Interviewer: A binder for this RES domain-containing protein from Pseudomonadota faces a surface that mixes charged side chains, which give up water reluctantly, with nonpolar ones that need a close fit. How do we satisfy both with a 78-residue minibinder?

The target sequence is: MQGWRVAKEKRINDLTGAGAAIAGGRWNDVDVPAVYLGLSPGICSLETFVHTTSRVQPPLKIALIELPDDPGLYWEPGFKDLPMGWNAVPADRPSMDFGTRWLRSTSHLGLIVPSVVMPLERNLVLNPAHPAMGMVRIKEVYNFAYDERMFKDFPKTLQ

The starting binder is: QIDLSSEDDRRAVRREFFYSLREDLLALRAEHGRDREKAYAIFDSYMAAYAKVMGLDADDDLFDFASEFYDGFLGQFL

Predicted complex (target, then binder):
């Protein structure tokens, strides 16, 4: 199974989830480690882009993540199992609490969830505390850059 | 009363800063809409206060991770 990640060079190899624990994310609360992947290179790049500010863009990398194939290691809740408000913008307590309960249960390696940015695509949240995390490998790392036309309404320089 | 050698105290400080930052950004959005300049000013003020309280500097890897997630976090409010 494959996952994808866009990040700065210094973060691209970090599978500890410490970064997500700093501020929390859609599916994890502050202090709760989590690793966010996309199930396609397109969706992981788009997820990173929608949080891009007008600040100077550092050099980015995109990584191919090799994941174990055992379907018992993953949970994909149906839409009926997701809490009301899971898709709030900005992210809110329903999805944060749902993901945090799942992470603390240590029941699976990965949680497969719909992308709020592109609902036909899926993101993967890895639990760094799960025993199967040792089977997760960064297989390939590439230089990555957005097409400059994507920034046409952004400031040309940092304020 | 904050003991920075205590993991529980560091977590409590982190929670307070991020929750307060979230509340201020929500208040800004409610009053002024999507104001990028004011949102950056609030974010930068919180980052400076957080770094001071936690004893971080610009070369600290944890501070770097915090800055990346604040940047992505801030994007939700823009």
């Amino acid at each position: 199974m494959q996952g994808w990640r866009v990040a700065k060079e210094k973060r691209i190899n970090d599978l500890t989830g410490a970064g997500a624990a700093i501020a929390g994310g859609r599916w994890n609360d502050v202090d709760v480690p989590a690793v966010y992947l996309g199930l396609s290179p397109g969706i992981c790049s788009l997820e990173t882009f929608v949080h891009t500010t007008s600040r100077v863009q550092p050099p980015l990398k995109i990584a191919l993540i090799e994941l174990p194939d055992d379907p018992g290691l993953y949970w994909e809740p149906g839409f009926k199992d997701l809490p009301m408000g899971w898709n709030a913008v900005p992210a809110d307590r329903p999805s944060m609490d749902f993901g945090t309960r799942w992470l603390r249960s240590t029941s699976h390696l990965g949680l497969i969830v719909p992308s709020v940015v592109m609902p036909l695509e899926r993101n993967l949240v890895l639990n760094p505390a799960h025993p199967a995390m040792g089977m997760v490998r960064i297989k390939e790392v590439y230089n990555f850059a957005y097409d400059e036309r994507m920034f046409k309404d952004f400031p040309k320089t940092l304020q | 009363q904050i003991d920075l050698s205590s993991e529980d105290d560091r977590r409590a400080v982190r929670r307070e800063f991020f929750y307060s930052l979230r509340e201020d950004l929500l208040a800004l959005r409610a009053e002024h809409g999507r104001d990028r300049e004011k949102a950056y000013a609030i974010f930068d003020s919180y980052m400076a206060a957080y770094a001071k309280v936690m004893g971080l500097d610009a070369d600290d890897d944890l501070f770097d991770f915090a800055s990346e997630f604040y940047d992505g976090f801030l994007g939700q409010f823009l």

Designer: By judging each step against the template, meaning the best design so far. All structures and binding effects here are computed rather than measured. The starting binder has no reliably predicted placement on the target.

Interviewer: Does changing the binder's phenylalanine 69 to alanine weaken or strengthen the association?

Designer: It is predicted to strengthen it, and this becomes the template. The binder now settles into place, with Ala69 in its third helix resting against target Ile22. The ring probably takes more room than this spot allows.

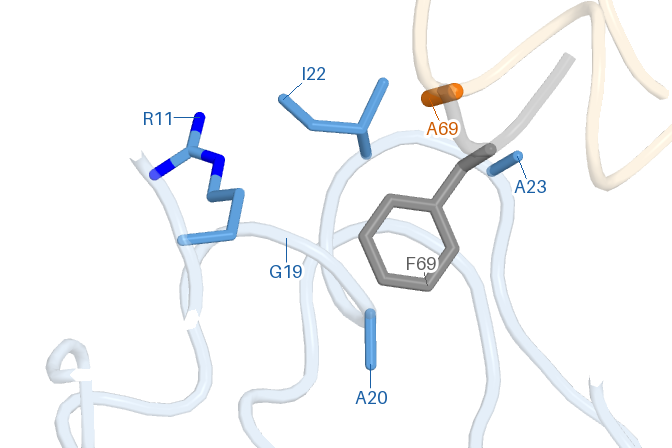
Phenylalanine 69 (gray, the old side chain) to alanine (orange, the new), with target residues in blue, including Gly19, Ile22 and Ala23. In every panel, a dashed line is a polar contact in that particular model; the description keeps to bonds found in a majority of the models.

Interviewer: Does aspartate 71 to glutamate improve binding, or is it a liability?

Designer: Neither; it is predicted to be neutral, so the template stays. Asp71 only grazes target His51 and Thr53, while the longer glutamate hydrogen-bonds to Thr53. Other contacts come and go, including the loss of binder Tyr40 against Thr53, which may offset that gain.

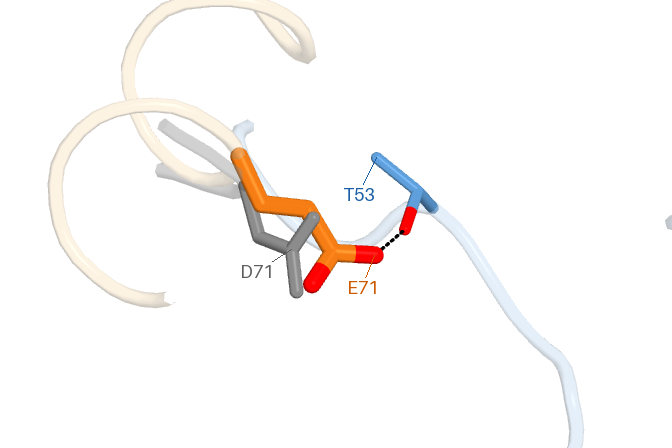
Aspartate 71 to glutamate, beside target Thr53.

Interviewer: Is glutamate 68 to glutamine likely to strengthen binding?

Designer: No, it probably weakens it, so Glu68 stays. From the third helix, its carboxylate forms salt bridges with target Lys8, Lys10 and Arg11. Glutamine is similar in size but uncharged and holds no lasting contact, suggesting that the charge is what matters.

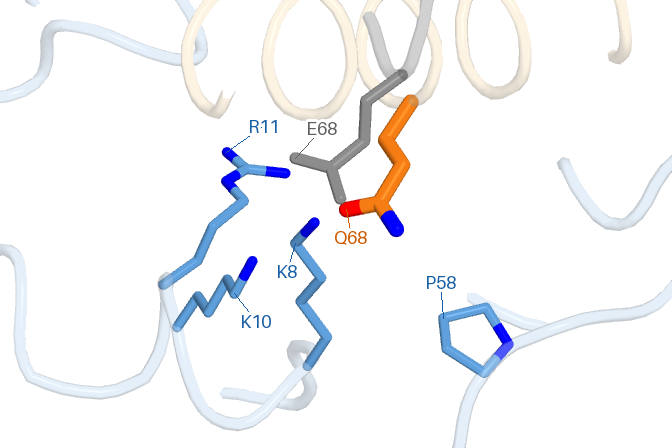
Glutamate 68 to glutamine, with target Lys8, Lys10 and Arg11.

Interviewer: Does tyrosine 19 to arginine make a better or a worse binder?

Designer: A worse one in the prediction, and it is dropped. Tyr19, in the first helix, hydrogen-bonds to target Asp29. Arginine might seem a natural partner for that acid, yet it finds no stable contact. Binder Arg15 also ends up near the like-charged target Arg104, and Ala69 leaves target Ile22.

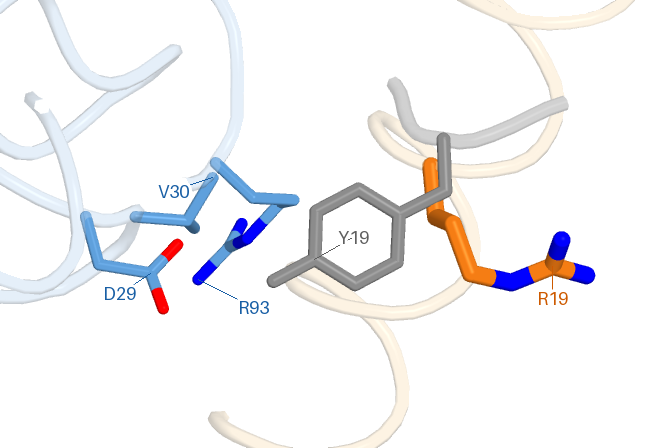
Tyrosine 19 to arginine, near target Asp29, Val30 and Arg93.

Interviewer: Is arginine 22 to tyrosine, together with glutamine 76 to phenylalanine, a neutral change?

Designer: No, it is predicted to be severely detrimental, and both are discarded. In the template, binder Arg22 and Gln76 each hydrogen-bond to the backbone of target Ala91. Arg22 also pairs with target Asp92, and Gln76 lies against His51 and Pro90. With both aromatic replacements, the binder has no dependable placement. Lost polar bonds or added bulk could be responsible, and neither substitution can be singled out.

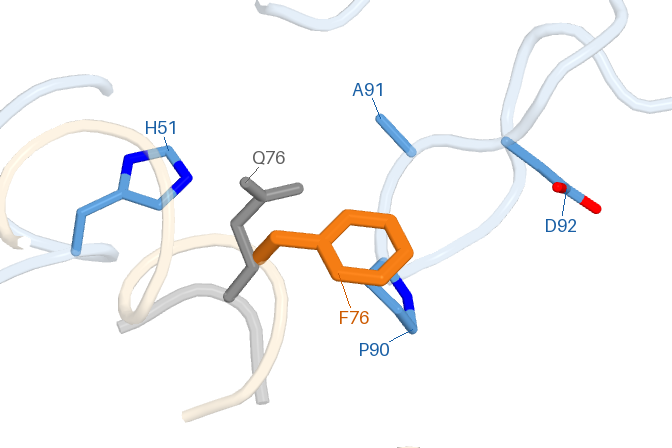
Glutamine 76 to phenylalanine, with the variant laid onto the earlier design's pose, near target His51, Pro90, Ala91 and Asp92.

Interviewer: Your verdict on arginine 22 to lysine alone: tighter, looser or the same?

Designer: Looser, as modelled, so Arg22 stays. Lysine keeps the charge but loses the bonds to target Ala91 and Asp92, merely brushing them and Met96. Arginine's longer reach and broader hydrogen-bonding head seem to matter here.

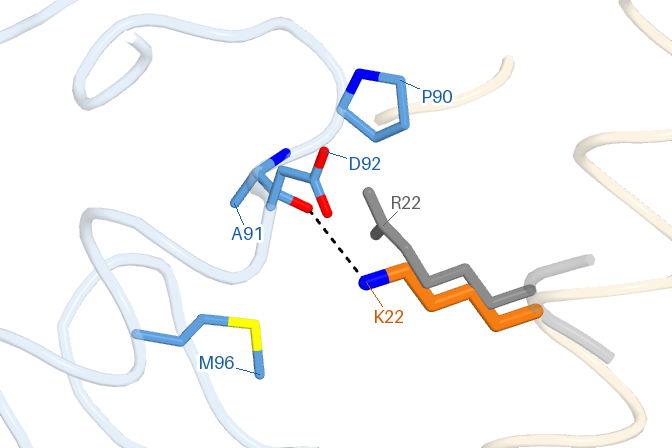
Arginine 22 to lysine, beside target Ala91, Asp92 and Met96.

Interviewer: Does arginine 29 to leucine, with tyrosine 70 to tryptophan, weaken or strengthen the association?

Designer: The pair is predicted to strengthen it greatly, and both enter the template. In the first helix, Arg29 hardly reaches target Val89 and Pro90, whereas leucine sits against Pro90, a good nonpolar match. Tyr70 has no steady partner, and tryptophan only skims target Ile22 and Ala23. Binder Asp64 also gains salt bridges to target Lys8 and Arg11, while other contacts shift. The credit belongs to the pair.

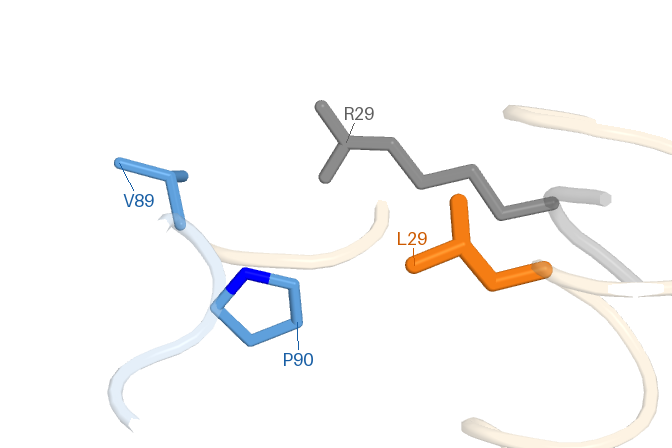
Arginine 29 to leucine, next to target Val89 and Pro90.

Interviewer: Does aspartate 64 to lysine, with leucine 78 to threonine, improve binding, or is it a liability?

Designer: It is a large predicted liability, so neither is kept. Asp64 pairs with target Lys8, Lys10 and Arg11; lysine brings the same charge as that cluster and loses those bridges. At the binder's tail, Leu78 leans on target Thr53, which threonine scarcely reaches. The charge reversal is a plausible cause, but it isn't tested alone.

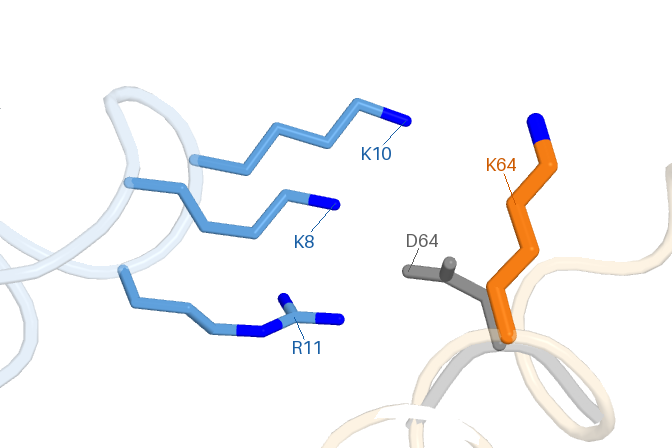
Aspartate 64 to lysine, with target Lys8, Lys10 and Arg11.

Interviewer: Is glycine 75 to alanine likely to strengthen binding?

Designer: Yes, likely, and Ala75 joins the template. Glycine makes only glancing contact with target Val50 and His51, while the added methyl fits against His51 and Thr52. Alanine also favors a helix, which may steady the binder's third one. Along it, Asp61 gains a salt bridge to target Arg11, and Asp71 a hydrogen bond to the Thr53 backbone.

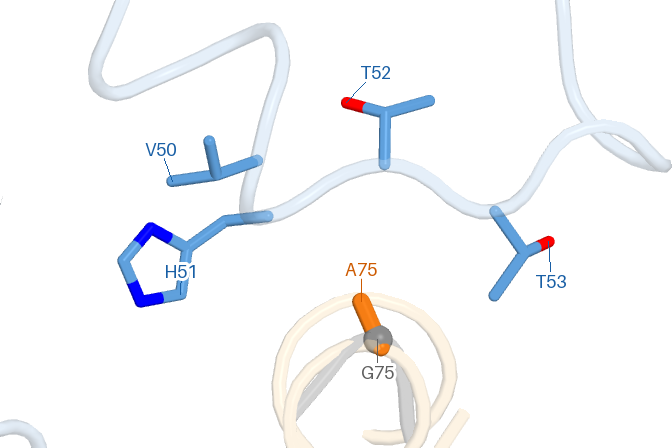
Glycine 75 to alanine, beside target Val50, His51, Thr52 and Thr53.

Interviewer: Does returning alanine 69 to phenylalanine now give a better or a worse binder?

Designer: A far worse one, by prediction, so Ala69 stays. Alanine's contact with target Ile22 gives way to a complex with no trustworthy arrangement. Even with the intervening gains, there seems to be no room for the ring.

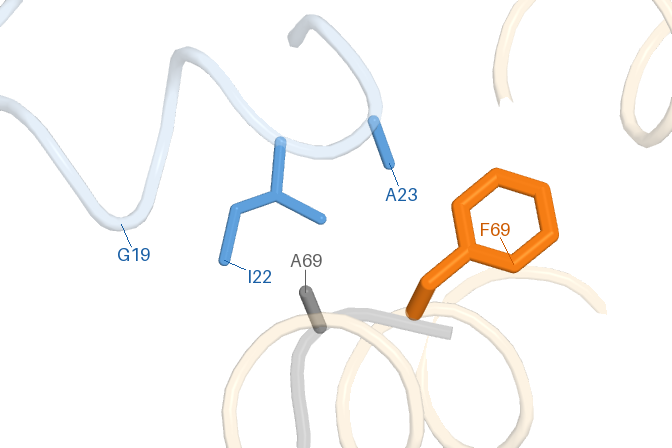
Alanine 69 to phenylalanine, near target Gly19, Ile22 and Ala23.

Interviewer: Is arginine 14 to glutamine neutral for binding?

Designer: Yes, neutral as computed, and the template is unchanged. Arg14, in the first helix, lies against target Ile22, which glutamine only brushes. Neither that contact nor the charge appears essential.

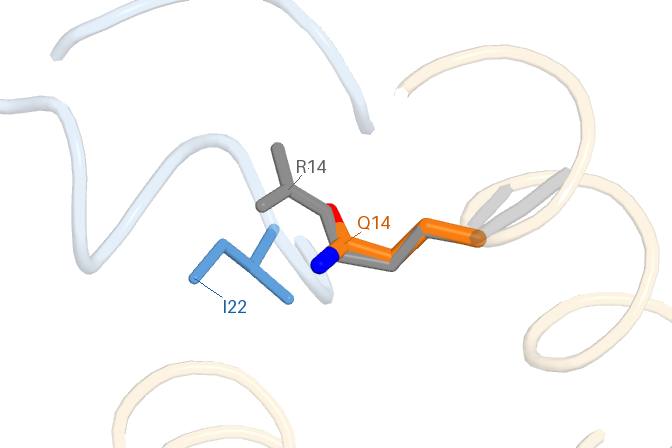
Arginine 14 to glutamine, beside target Ile22.

Interviewer: And glycine 72 to serine: tighter, looser or the same?

Designer: The same, in the model, so Gly72 remains. Glycine just skims target His51, and serine adds a hydrogen bond to its backbone. That bond may only repay the cost of taking the hydroxyl out of water.

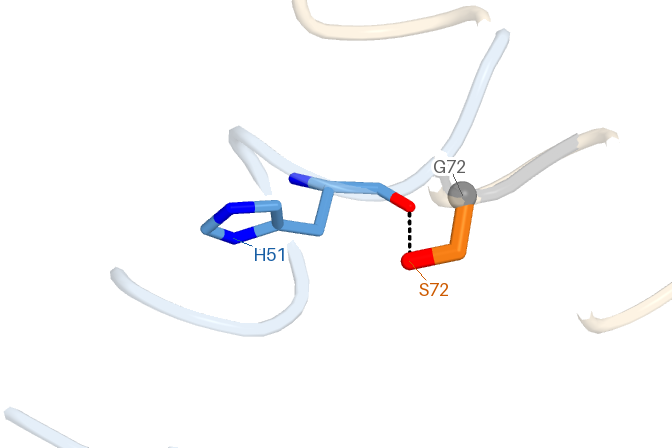
Glycine 72 to serine, beside target His51.

Interviewer: Does alanine 66 to aspartate weaken or strengthen the association?

Designer: It is predicted to weaken it sharply, and is rejected. Both residues make only light contact with target Ile22, but aspartate puts an unpaired charge near that nonpolar side chain, which is probably costly. Salt bridges from binder Asp61 to target Arg11 and from Glu68 to Lys8 also disappear.

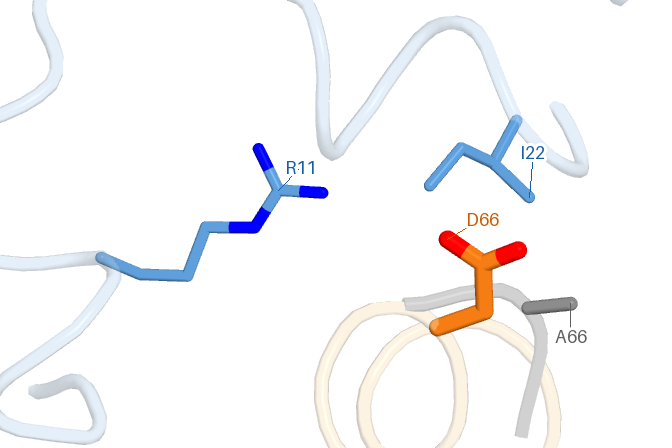
Alanine 66 to aspartate, with target Arg11 and Ile22.

Interviewer: Does tyrosine 19 to alanine improve binding, or is it a liability?

Designer: It is a major liability in the prediction, so Tyr19 stays. In this template the ring lies on target Val30. Alanine loses that contact, and neighboring binder Phe18 moves from Val30 to Ile22. Since arginine also fares worse, the position seems to need tyrosine's particular shape and chemistry.

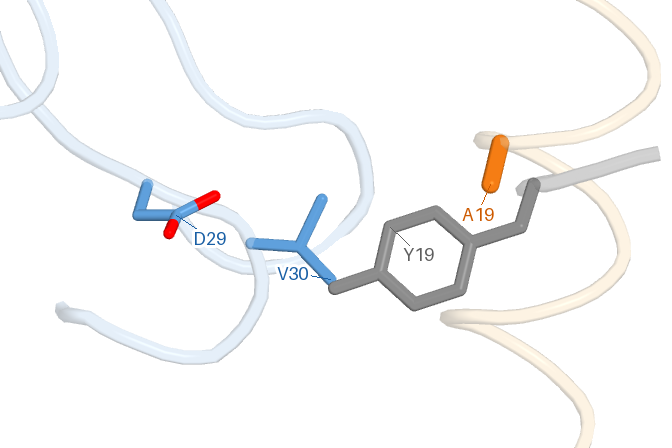
Tyrosine 19 to alanine, near target Asp29 and Val30.

Interviewer: Is arginine 15 to methionine likely to strengthen binding?

Designer: No, it is probably neutral, and isn't adopted. Arg15 rests on target Val30 and forms a salt bridge with Asp31. Methionine touches both without the charge, while the binder's own Arg11 picks up a bridge to Asp31, perhaps compensating.

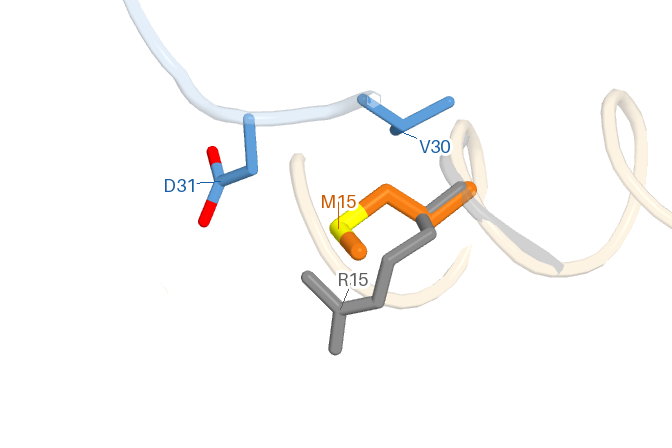
Arginine 15 to methionine, beside target Val30 and Asp31.

Interviewer: Does phenylalanine 65 to glutamine make a better or a worse binder?

Designer: A better one, as predicted, and it becomes the template. Phe65, in the third helix, presses against target Arg11, Ala18, Gly19 and Ile22, whereas glutamine only grazes Arg11 and Ile22. The contacts don't explain the gain, though the ring may be crowding this surface.

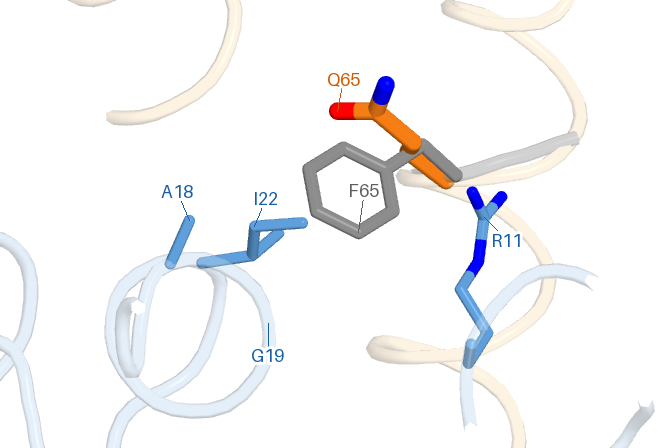
Phenylalanine 65 to glutamine, with target Arg11, Ala18, Gly19 and Ile22.

Interviewer: Is arginine 14 to lysine, with arginine 34 to alanine, a neutral change?

Designer: No, it is predicted to be strongly detrimental, and both are dropped. Lys14 loses arginine's contact with target Ile22. Ala34, in a binder loop, gives up a light touch on target Val89 and Pro90, and binder Leu29 comes off Pro90. The earlier tolerance of glutamine at 14 casts suspicion on position 34, but doesn't isolate it.

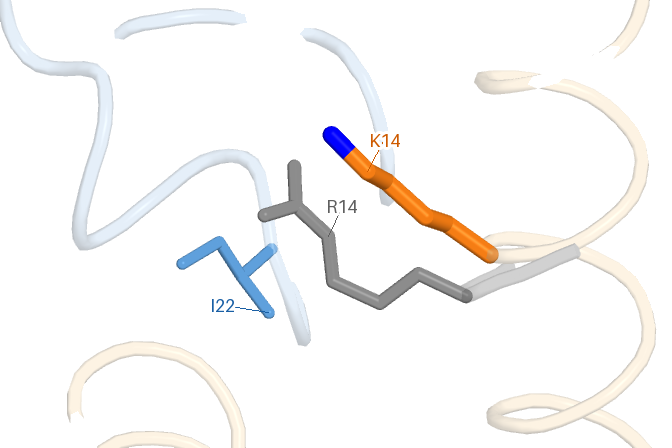
Arginine 14 to lysine, beside target Ile22.

Interviewer: Which design comes out best overall?

Designer: The one carrying Leu29, Gln65, Ala69, Trp70 and Ala75. It is predicted to bind far better than the start, with a confidently modelled interface.

Its sequence is: QIDLSSEDDRRAVRREFFYSLREDLLALLAEHGRDREKAYAIFDSYMAAYAKVMGLDADDDLFDQASEAWDGFLAQFL

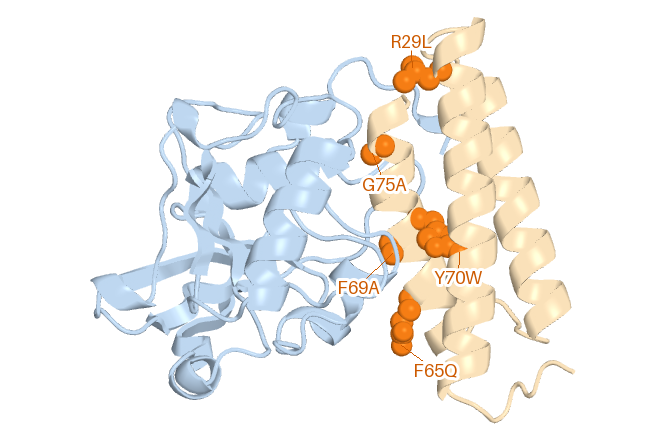
The final complex, with the target pale blue, the binder pale orange and side chains that differ from the start as orange spheres.

Interviewer: So what does this target want from a binder?

Designer: The predictions favor acidic binder residues at 61, 64 and 68, facing the target's cluster of Lys8, Lys10 and Arg11. Near target Ile22, they favor a small Ala69, an uncharged Ala66 and glutamine over phenylalanine at 65. Nonpolar contact comes from binder Phe18 and Tyr19 on target Val30, Ala75 on His51, and Leu29, favored together with Trp70, on Pro90.

Binder Asp71 and Gln76 hydrogen-bond to target Thr53 and Ala91. Arginine is preferred to lysine at 22, although it finishes near the like-charged target Arg93. The predictions argue against bulk at 69, a negative charge at 66, replacing Tyr19 with alanine or arginine, and removing the acids that face the basic cluster.